Interviewer: The target is a Bacillus protein annotated as containing a toxin YqcG C-terminal domain: MLFYCEGLRLQHRVTGDIPKGYYQDVNGKWHRPDGGYASNKEVGLPELSGSTKRLEYMGSTPSKASRTGKEVIERMKNEDPPKIRTVRGKTEFLDGNNKWRPLSEADMAHKIDAVTWWNEVGRKYGPKSKEVRDWMRDPDNYYLEHYSKNRSEGASLGQTYLPPDN

The starting design is a 63-residue minibinder: NEEEDDEEFLEETLAFLRLAKRLYQAARRNGDGVDESYYWRIMEMQFRVARELEEELRERRAQ

Predicted structure:
């Protein structure tokens, strides 16, 4: 198993192959072929991705093993009909397509997208404020969804995180 | 409990601050003024967050 990917570990990379025509000056600074300074991305140095705004402002989504995740699972066990079951010793959850899936393949999905809530509410309190932390750890803001659906839908939203307004 | 959750937030913030610092230093070495300014702002923000969280935890423990 590779590193857990909270975004931070994937972006911490050492310089790889240098593009043709790029060069270092006598001070060790990288330049493009036209003489301008190269960005870290251009020369393979680590960079923070656009997804890091969520980490910067709100932190990581709670895991299924966290207090928040355990409460979501417990809530689903107690629904009528239950959305958690055990079959031959394996725990399954009912996904958004009404298919039973292994719990190991579930992601914690937000009922209201984190970027939407941040832009409308959270940014006025500020990065990782008590109000933002309370929202991120509130089990009522989550449900379980299969990772294939959850991760694909996230990429299609098109919203960007606005700066703090506190 | 809430204190444990806040301690996890603090730990995550400090890890993110350390990463941003490494990226800031790399941007400086490479003369990338855009990335240098970007990582500096991230460092400054996360440092304030960490200080506020530490202060909140300290105040809670003193009660």
């Amino acid at each position: 198993m590779l590193f857990y990917c909270e975004g931070l570990r994937l972006q911490h990379r050492v310089t790889g192959d240098i593009p043709k025509g790029y060069y270092q000056d006598v001070n060790g600074k990288w330049h493009r072929p036209d003489g301008g300074y190269a960005s870290n991305k251009e020369v393979g140095l680590p960079e923070l991705s656009g997804s890091t705004k969520r980490l910067e402002y709100m932190g990581s989504t709670p895991s299924k093993a966290s207090r928040t995740g355990k409460e979501v699972i417990e809530r689903m066990k107690n629904e009528d009909p239950p959305k958690i079951r055990t079959v031959r010793g394996k725990t399954e959850f009912l996904d958004g397509n009404n298919k039973w899936r292994p719990l190991s393949e579930a992601d914690m999905a937000h009922k209201i997208d984190a970027v939407t809530w941040w832009n409308e509410v959270g940014r006025k309190y500020g990065p990782k404020s008590k109000e933002v932390r309370d929202w991120m750890r509130d089990p009522d803001n989550y449900y379980l969804e299969h990772y294939s659906k959850n991760r694909s839908e996230g990429a299609s939203l098109g919203q960007t995180y606005l700066p703090p307004d506190n | 409990n809430e204190e444990e959750d806040d301690e996890e937030f603090l730990e995550e913030t400090l890890a993110f601050l350390r990463l941003a610092k490494r990226l800031y230093q790399a941007a400086r070495r490479n003369g990338d003024g855009v990335d240098e300014s970007y990582y500096w702002r991230i460092m400054e923000m996360q440092f304030r967050v960490a200080r506020e969280l530490e202060e909140e935890l300290r105040e809670r423990r003193a009660q």

Where do they meet?

Designer: The binder's two helices lie across a basic patch formed by the target's R67, K128, K130, R133 and R137, and a neighbouring stretch from its E56 to S60. All structures and outcomes here are computed, with binding judged by a predicted score rather than measured. Each candidate is compared with the parent, the best design so far.

Interviewer: How does the binder fare with F16->S and I42->E?

Designer: F16, in the first helix, packs against the target's E56, which I42 grazes from the second. The candidate is far inferior by the score, with no reliable pose. Losing an aromatic ring could hurt, as could putting one acid beside another.

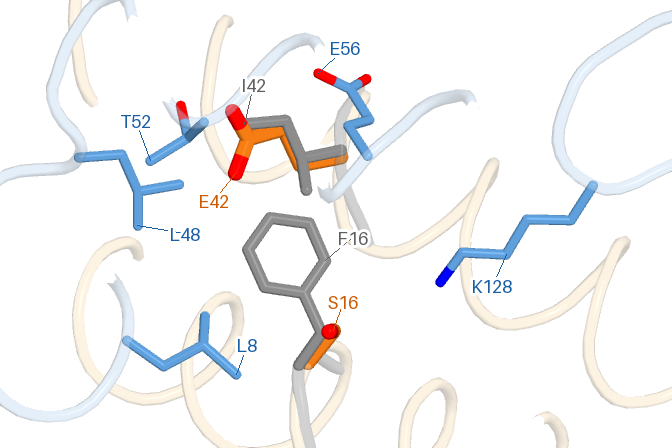
F16->S and I42->E near the target's E56, with old side chains gray, new ones orange and target residues blue. Each close-up shows one of several predicted models, with close polar atoms joined by dashes; the text follows the consensus of the predictions, so the two can differ.

Interviewer: What about E2->D with E12->H?

Designer: Both are in the first helix. E2 forms salt bridges with the target's K130 and R137, while E12 lies against its G59 and hydrogen-bonds to S60. By the score this is far inferior, and the model cannot place it confidently. Aspartate may fall short, or histidine may fit the loop poorly.

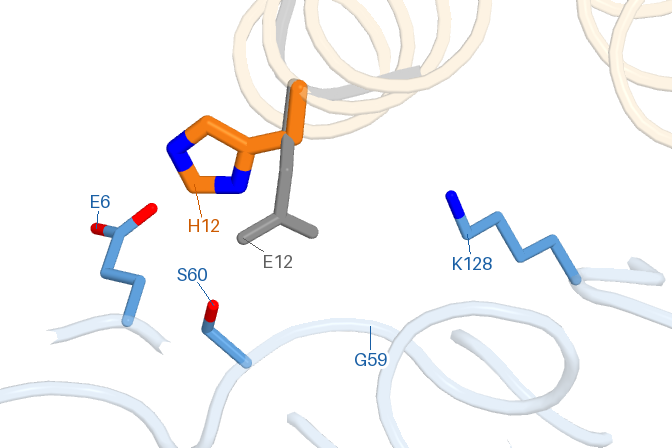
E12->H beside the target's G59 and S60.

Interviewer: And R28->I?

Designer: R28, late in the first helix, has no lasting contact with the target. The score rates the edit inferior. The binder shifts, bringing its F16 onto the target's L55 and its W40 and M43 onto F3. Isoleucine makes no steady contact either, so the contacts leave the decline unexplained.

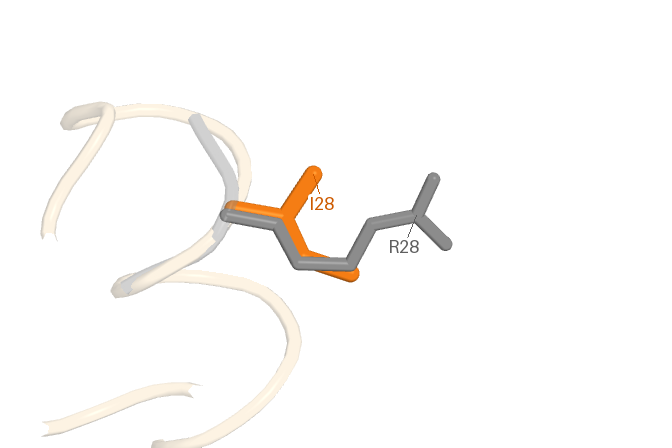
R28->I, with no target residue close enough to draw.

Interviewer: What happens with T13->H and L53->I?

Designer: The binder's T13 hydrogen-bonds to the target's K128, and L53, in the second helix, rests on its R133. The pair is far inferior by the score and has no dependable pose. A bulky ring may disrupt the hydrogen bond, though isoleucine's different branching could also matter.

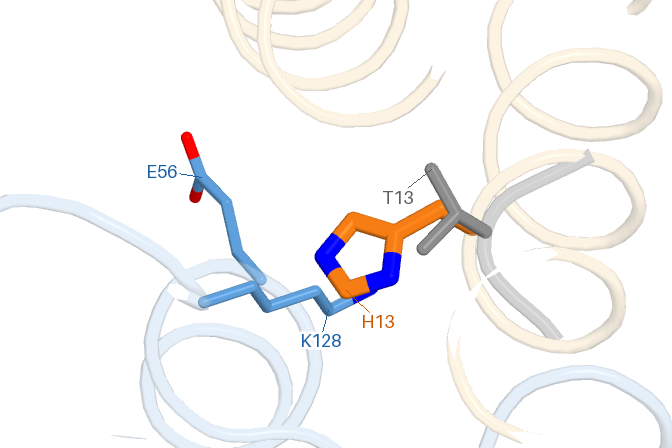
T13->H near the target's E56 and K128.

Interviewer: How about M45->R?

Designer: M45 reaches from the second helix to the target's E56, Y57, P127 and P164. Arginine is far inferior by the score, leaving the placement uncertain. A spot lined by prolines and a tyrosine probably offers too little compensation for covering a charged group.

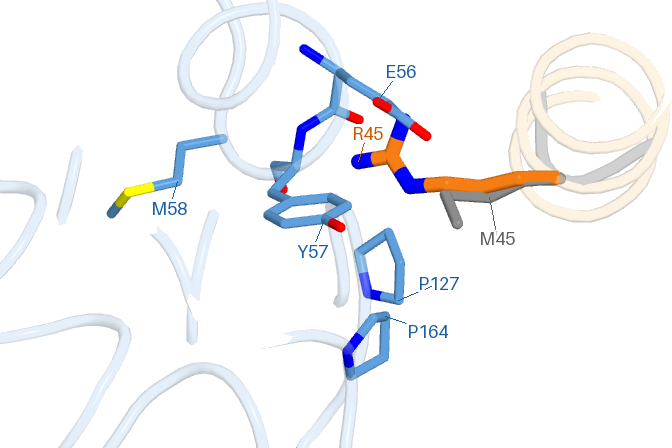
M45->R among the target's E56, Y57, P127 and P164.

Interviewer: Suppose the edits are R22->E and D35->L.

Designer: R22, in the first helix, leans on the target's H12, while D35, in the second, touches nothing consistently. The score finds this inferior, and no trustworthy pose emerges. The charge reversal might spoil that contact, but leucine could be responsible too.

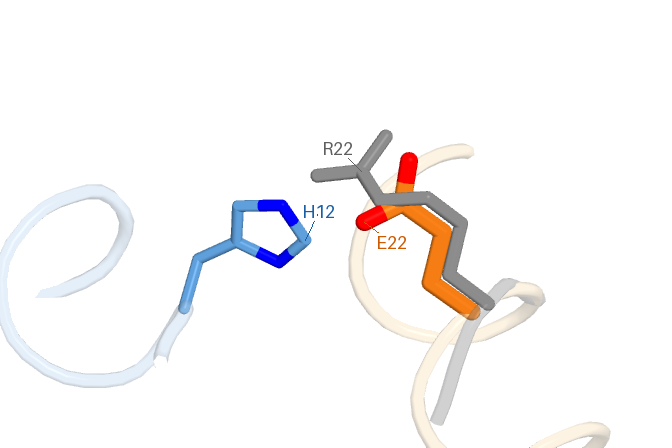
R22->E beside the target's H12.

Interviewer: What do N30->G and D35->E do?

Designer: N30 ends the first helix and, like D35, has no stable target contact. The candidate is level with the parent by the score, so it is not kept. In a shifted pose, glycine brushes the target's N27 and K29, and glutamate stays free. The binder's F16, L19 and F47 gain packing, without evident benefit.

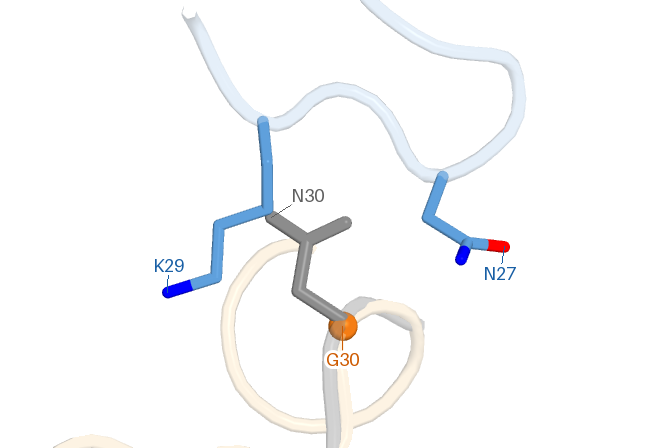
N30->G near the target's N27 and K29.

Interviewer: And D6->N?

Designer: D6, early in the first helix, forms salt bridges with the target's R133 and R137. By the score, asparagine is inferior. It only skims R133, and the binder moves, its E8 picking up R137 while its V49 leaves P127. Losing the charge plausibly weakens the hold on these arginines in this parent.

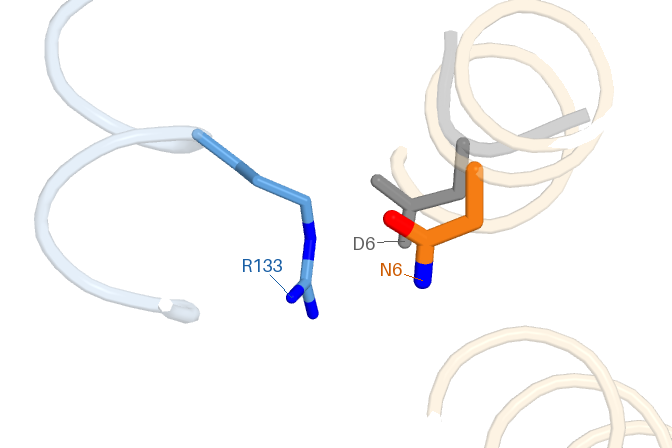
D6->N beside the target's R133.

Interviewer: What about A20->S?

Designer: A20 sits midway along the first helix, without a steady target contact. Serine proves far inferior by the score, with no convincing pose. Contacts don't explain this, although serine is more polar and favors helices less, so it may unsettle the binder itself.

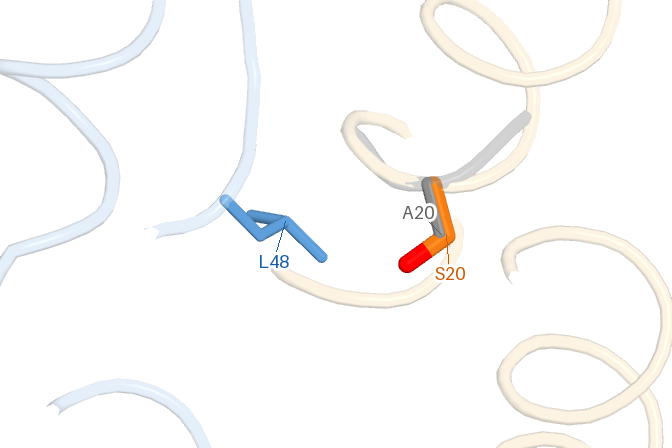
A20->S near the target's L48.

Interviewer: How does N30->W fare?

Designer: The parent's N30 has no regular partner on the target, and this candidate is inferior by the score. Tryptophan finds no lasting partner either. The pose moves, and the binder's E12 loses its packing on the target's G59 and S60 and one hydrogen bond, which may be the cost.

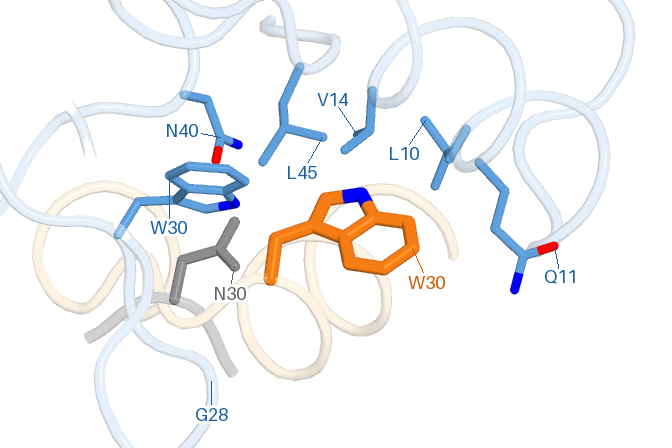
N30->W with the target's V14, G28, W30 and L45.

Interviewer: And E12->Q with I42->V?

Designer: The binder's E12 holds the target's G59 and S60, and I42 just reaches the target's E56. The score ranks the pair inferior. Valine now packs on that glutamate, and F16 gains the target's T52 and L55. Glutamine keeps the hydrogen bond to the S60 backbone but loses G59 and the side-chain bond. That looser grip is a possible cause, though neither edit is isolated.

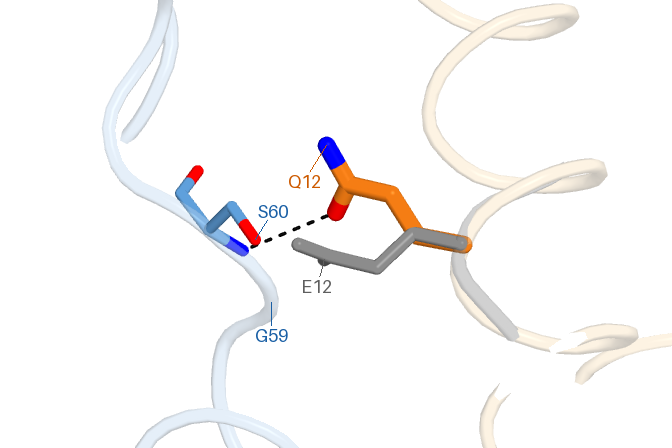
E12->Q beside the target's G59 and S60.

Interviewer: What comes of L53->F?

Designer: The binder's L53 lies against the target's R133, and replacing it is inferior by the score. Phenylalanine still packs there, but the binder shifts, so its D6 loses R133 and its V49 loses P127. Leucine's shape seems to suit the neighbouring contacts better.

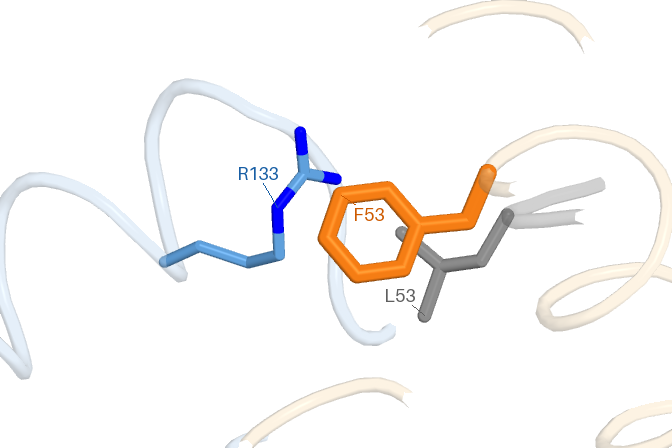
L53->F against the target's R133.

Interviewer: What about D6->E with E56->D?

Designer: The binder's D6 pairs with the target's R133 and R137, and its own E56, in the second helix, also pairs with R133. The swap is inferior by the score, and its pose is unresolved. Both charges remain, suggesting that reach matters too.

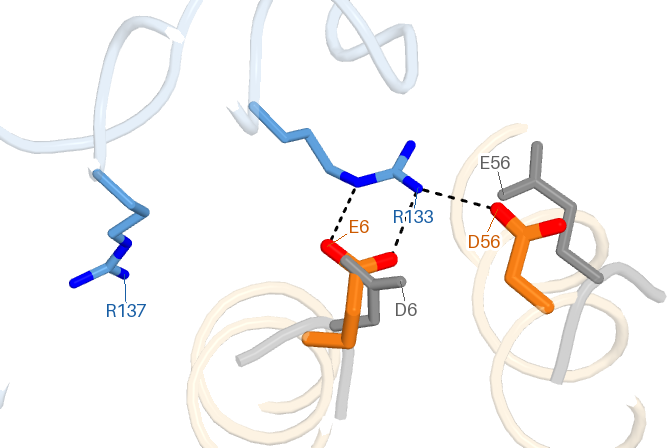
D6->E and E56->D near the target's R133 and R137.

Interviewer: And D6->E alone?

Designer: It replaces the same doubly bridged aspartate and is also inferior by the score. Glutamate keeps only the target's R133, while the binder's E2 loses K130 and its V49 loses P127. The extra methylene apparently pushes the helix out of position.

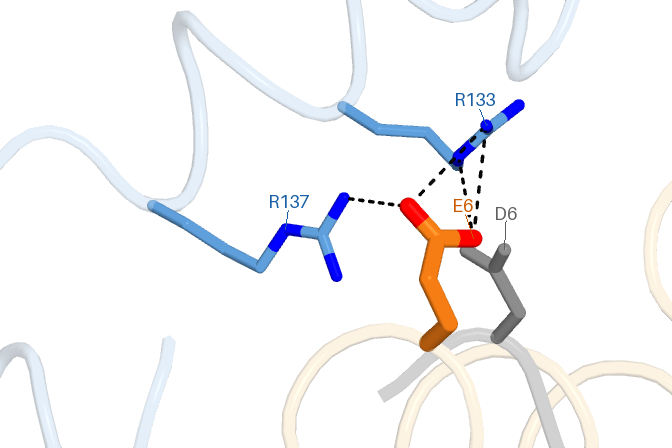
D6->E with the target's R133 and R137.

Interviewer: How about D5->E?

Designer: D5, in the first helix, forms a salt bridge with the target's R67 and rests against R137. This candidate is superior by the score and becomes the parent. Glutamate packs on and pairs with both arginines, probably thanks to its longer reach. The binder's F16 also gains the target's T52 and L55, though it does so in an inferior candidate too.

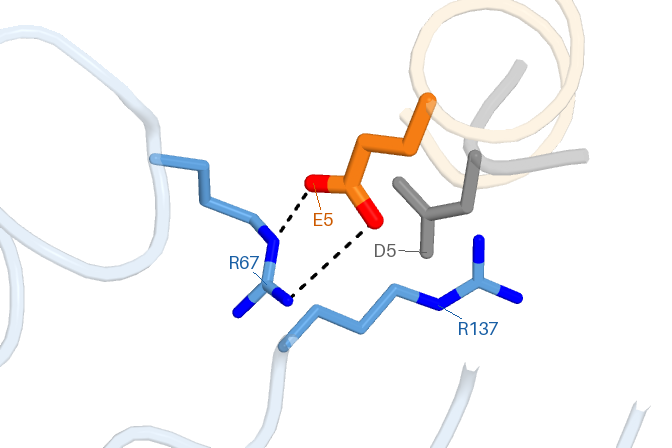
D5->E with the target's R67 and R137.

Interviewer: What does N30->R do?

Designer: In this parent, N30 grazes the target's N27 and G28. The score is essentially unchanged, and the parent stays. Arginine has no consistent contact, and the binder's F16 slips off the target's T52 and L55, so that packing alone seems not to decide outcomes.

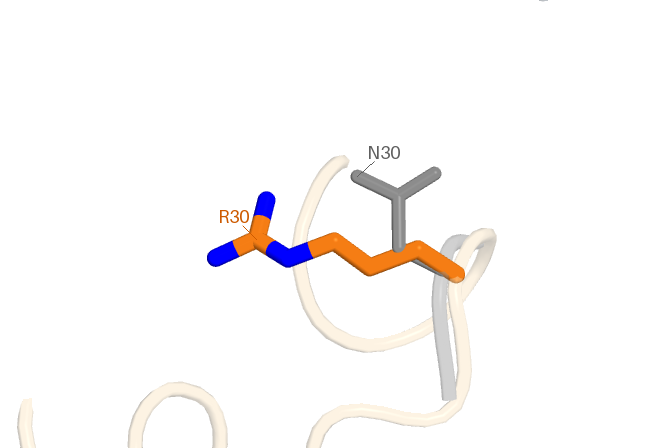
N30->R, with no target residue near enough to show.

Interviewer: And R22->I with M45->I?

Designer: The binder's R22 now only brushes the target's H12, while M45 contacts its E56, Y57, P127 and P164. Together the edits are superior by the score, and both carry forward. In the shifted pose, I22 packs on the target's P46, and I45 keeps just E56 and P127. Compact nonpolar side chains plausibly suit these prolines, but the credit cannot be divided.

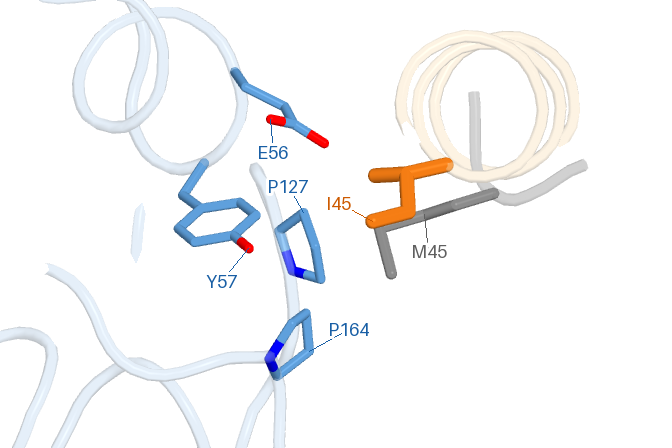
M45->I among the target's E56, Y57, P127 and P164.

Interviewer: What happens with R41->G?

Designer: R41, in the second helix, makes glancing contact with the target's E56. By the score glycine is superior, giving a new parent. It hardly touches that residue either, but the binder's E7 gains a salt bridge with the target's R13, L14 packs on that arginine, and F16 picks up L55. Removing a long side chain may let the binder settle, although the local contacts don't show why.

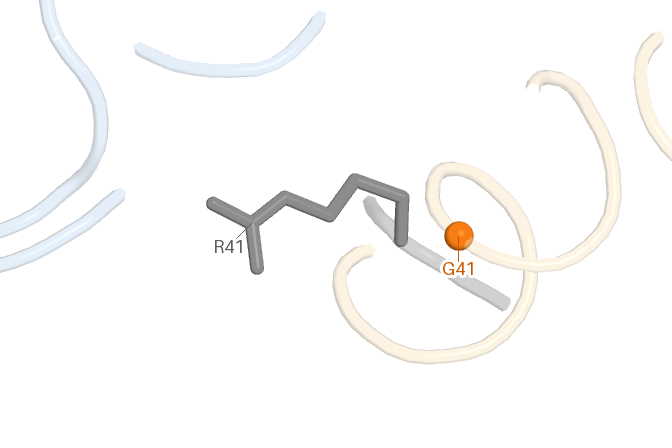
R41->G, with no target residue within drawing range.

Interviewer: And D6->T with E7->D?

Designer: The binder's D6 bridges the target's R133 and R137, and its neighbour E7 pairs with R13. The result is about even by the score, so neither edit is kept. Threonine scarcely reaches R133, aspartate loses R13, and the binder's E2 and E5 let go of R137. Its E8 and F9 engage R137 instead, perhaps compensating. D6 is therefore not indispensable in this setting.

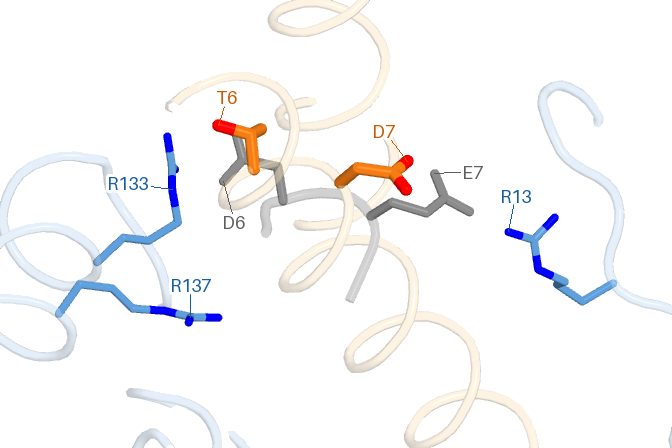
D6->T and E7->D with the target's R13, R133 and R137.

Interviewer: Which design comes out best?

Designer: The one carrying D5->E, R22->I, R41->G and M45->I. It is far superior to the start by the score, with a confidently predicted interface. Its sequence is: NEEEEDEEFLEETLAFLRLAKILYQAARRNGDGVDESYYWGIMEIQFRVARELEEELRERRAQ

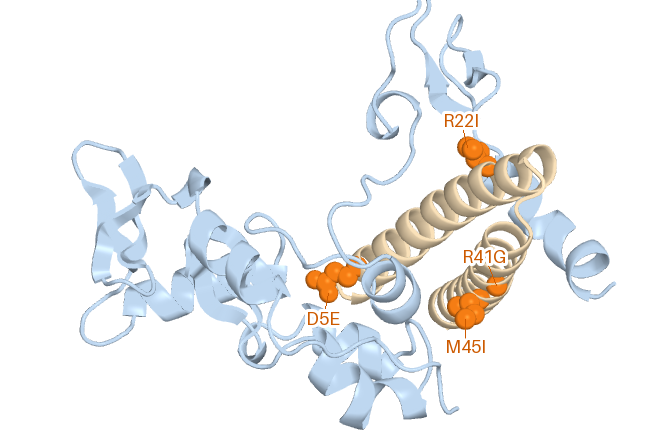
The final complex, target pale blue and binder pale orange, with side chains that differ from the start as orange spheres.

Interviewer: What does this target want from a binder?

Designer: The predictions favor acids of suitable length against its basic patch. Binder E2 meets K130 and R137, E5 spans R67 and R137, D6 takes R133 and R137, and E56 adds to R133. Binder E7 and E11 pair with the target's R13. Polar side chains supply hydrogen bonds, from binder E12 to the target's S60 and from T13 and Q46 to its K128.

They also favor nonpolar packing. Binder F16, L19 and I22 cover a surface including the target's W30, L45, P46, L48 and L55. Binder I45 and V49 meet P127, F9 and L53 rest on R133, and W40 and F47 lie on F3.

On the binder, the predictions favor glycine over arginine at 41 and argue against arginine at 45, serine at 20, isoleucine at 28, tryptophan at 30, phenylalanine at 53, and asparagine or glutamate at 6. Replacements at 12, 13 and 16 look risky too, though each appears only alongside another edit.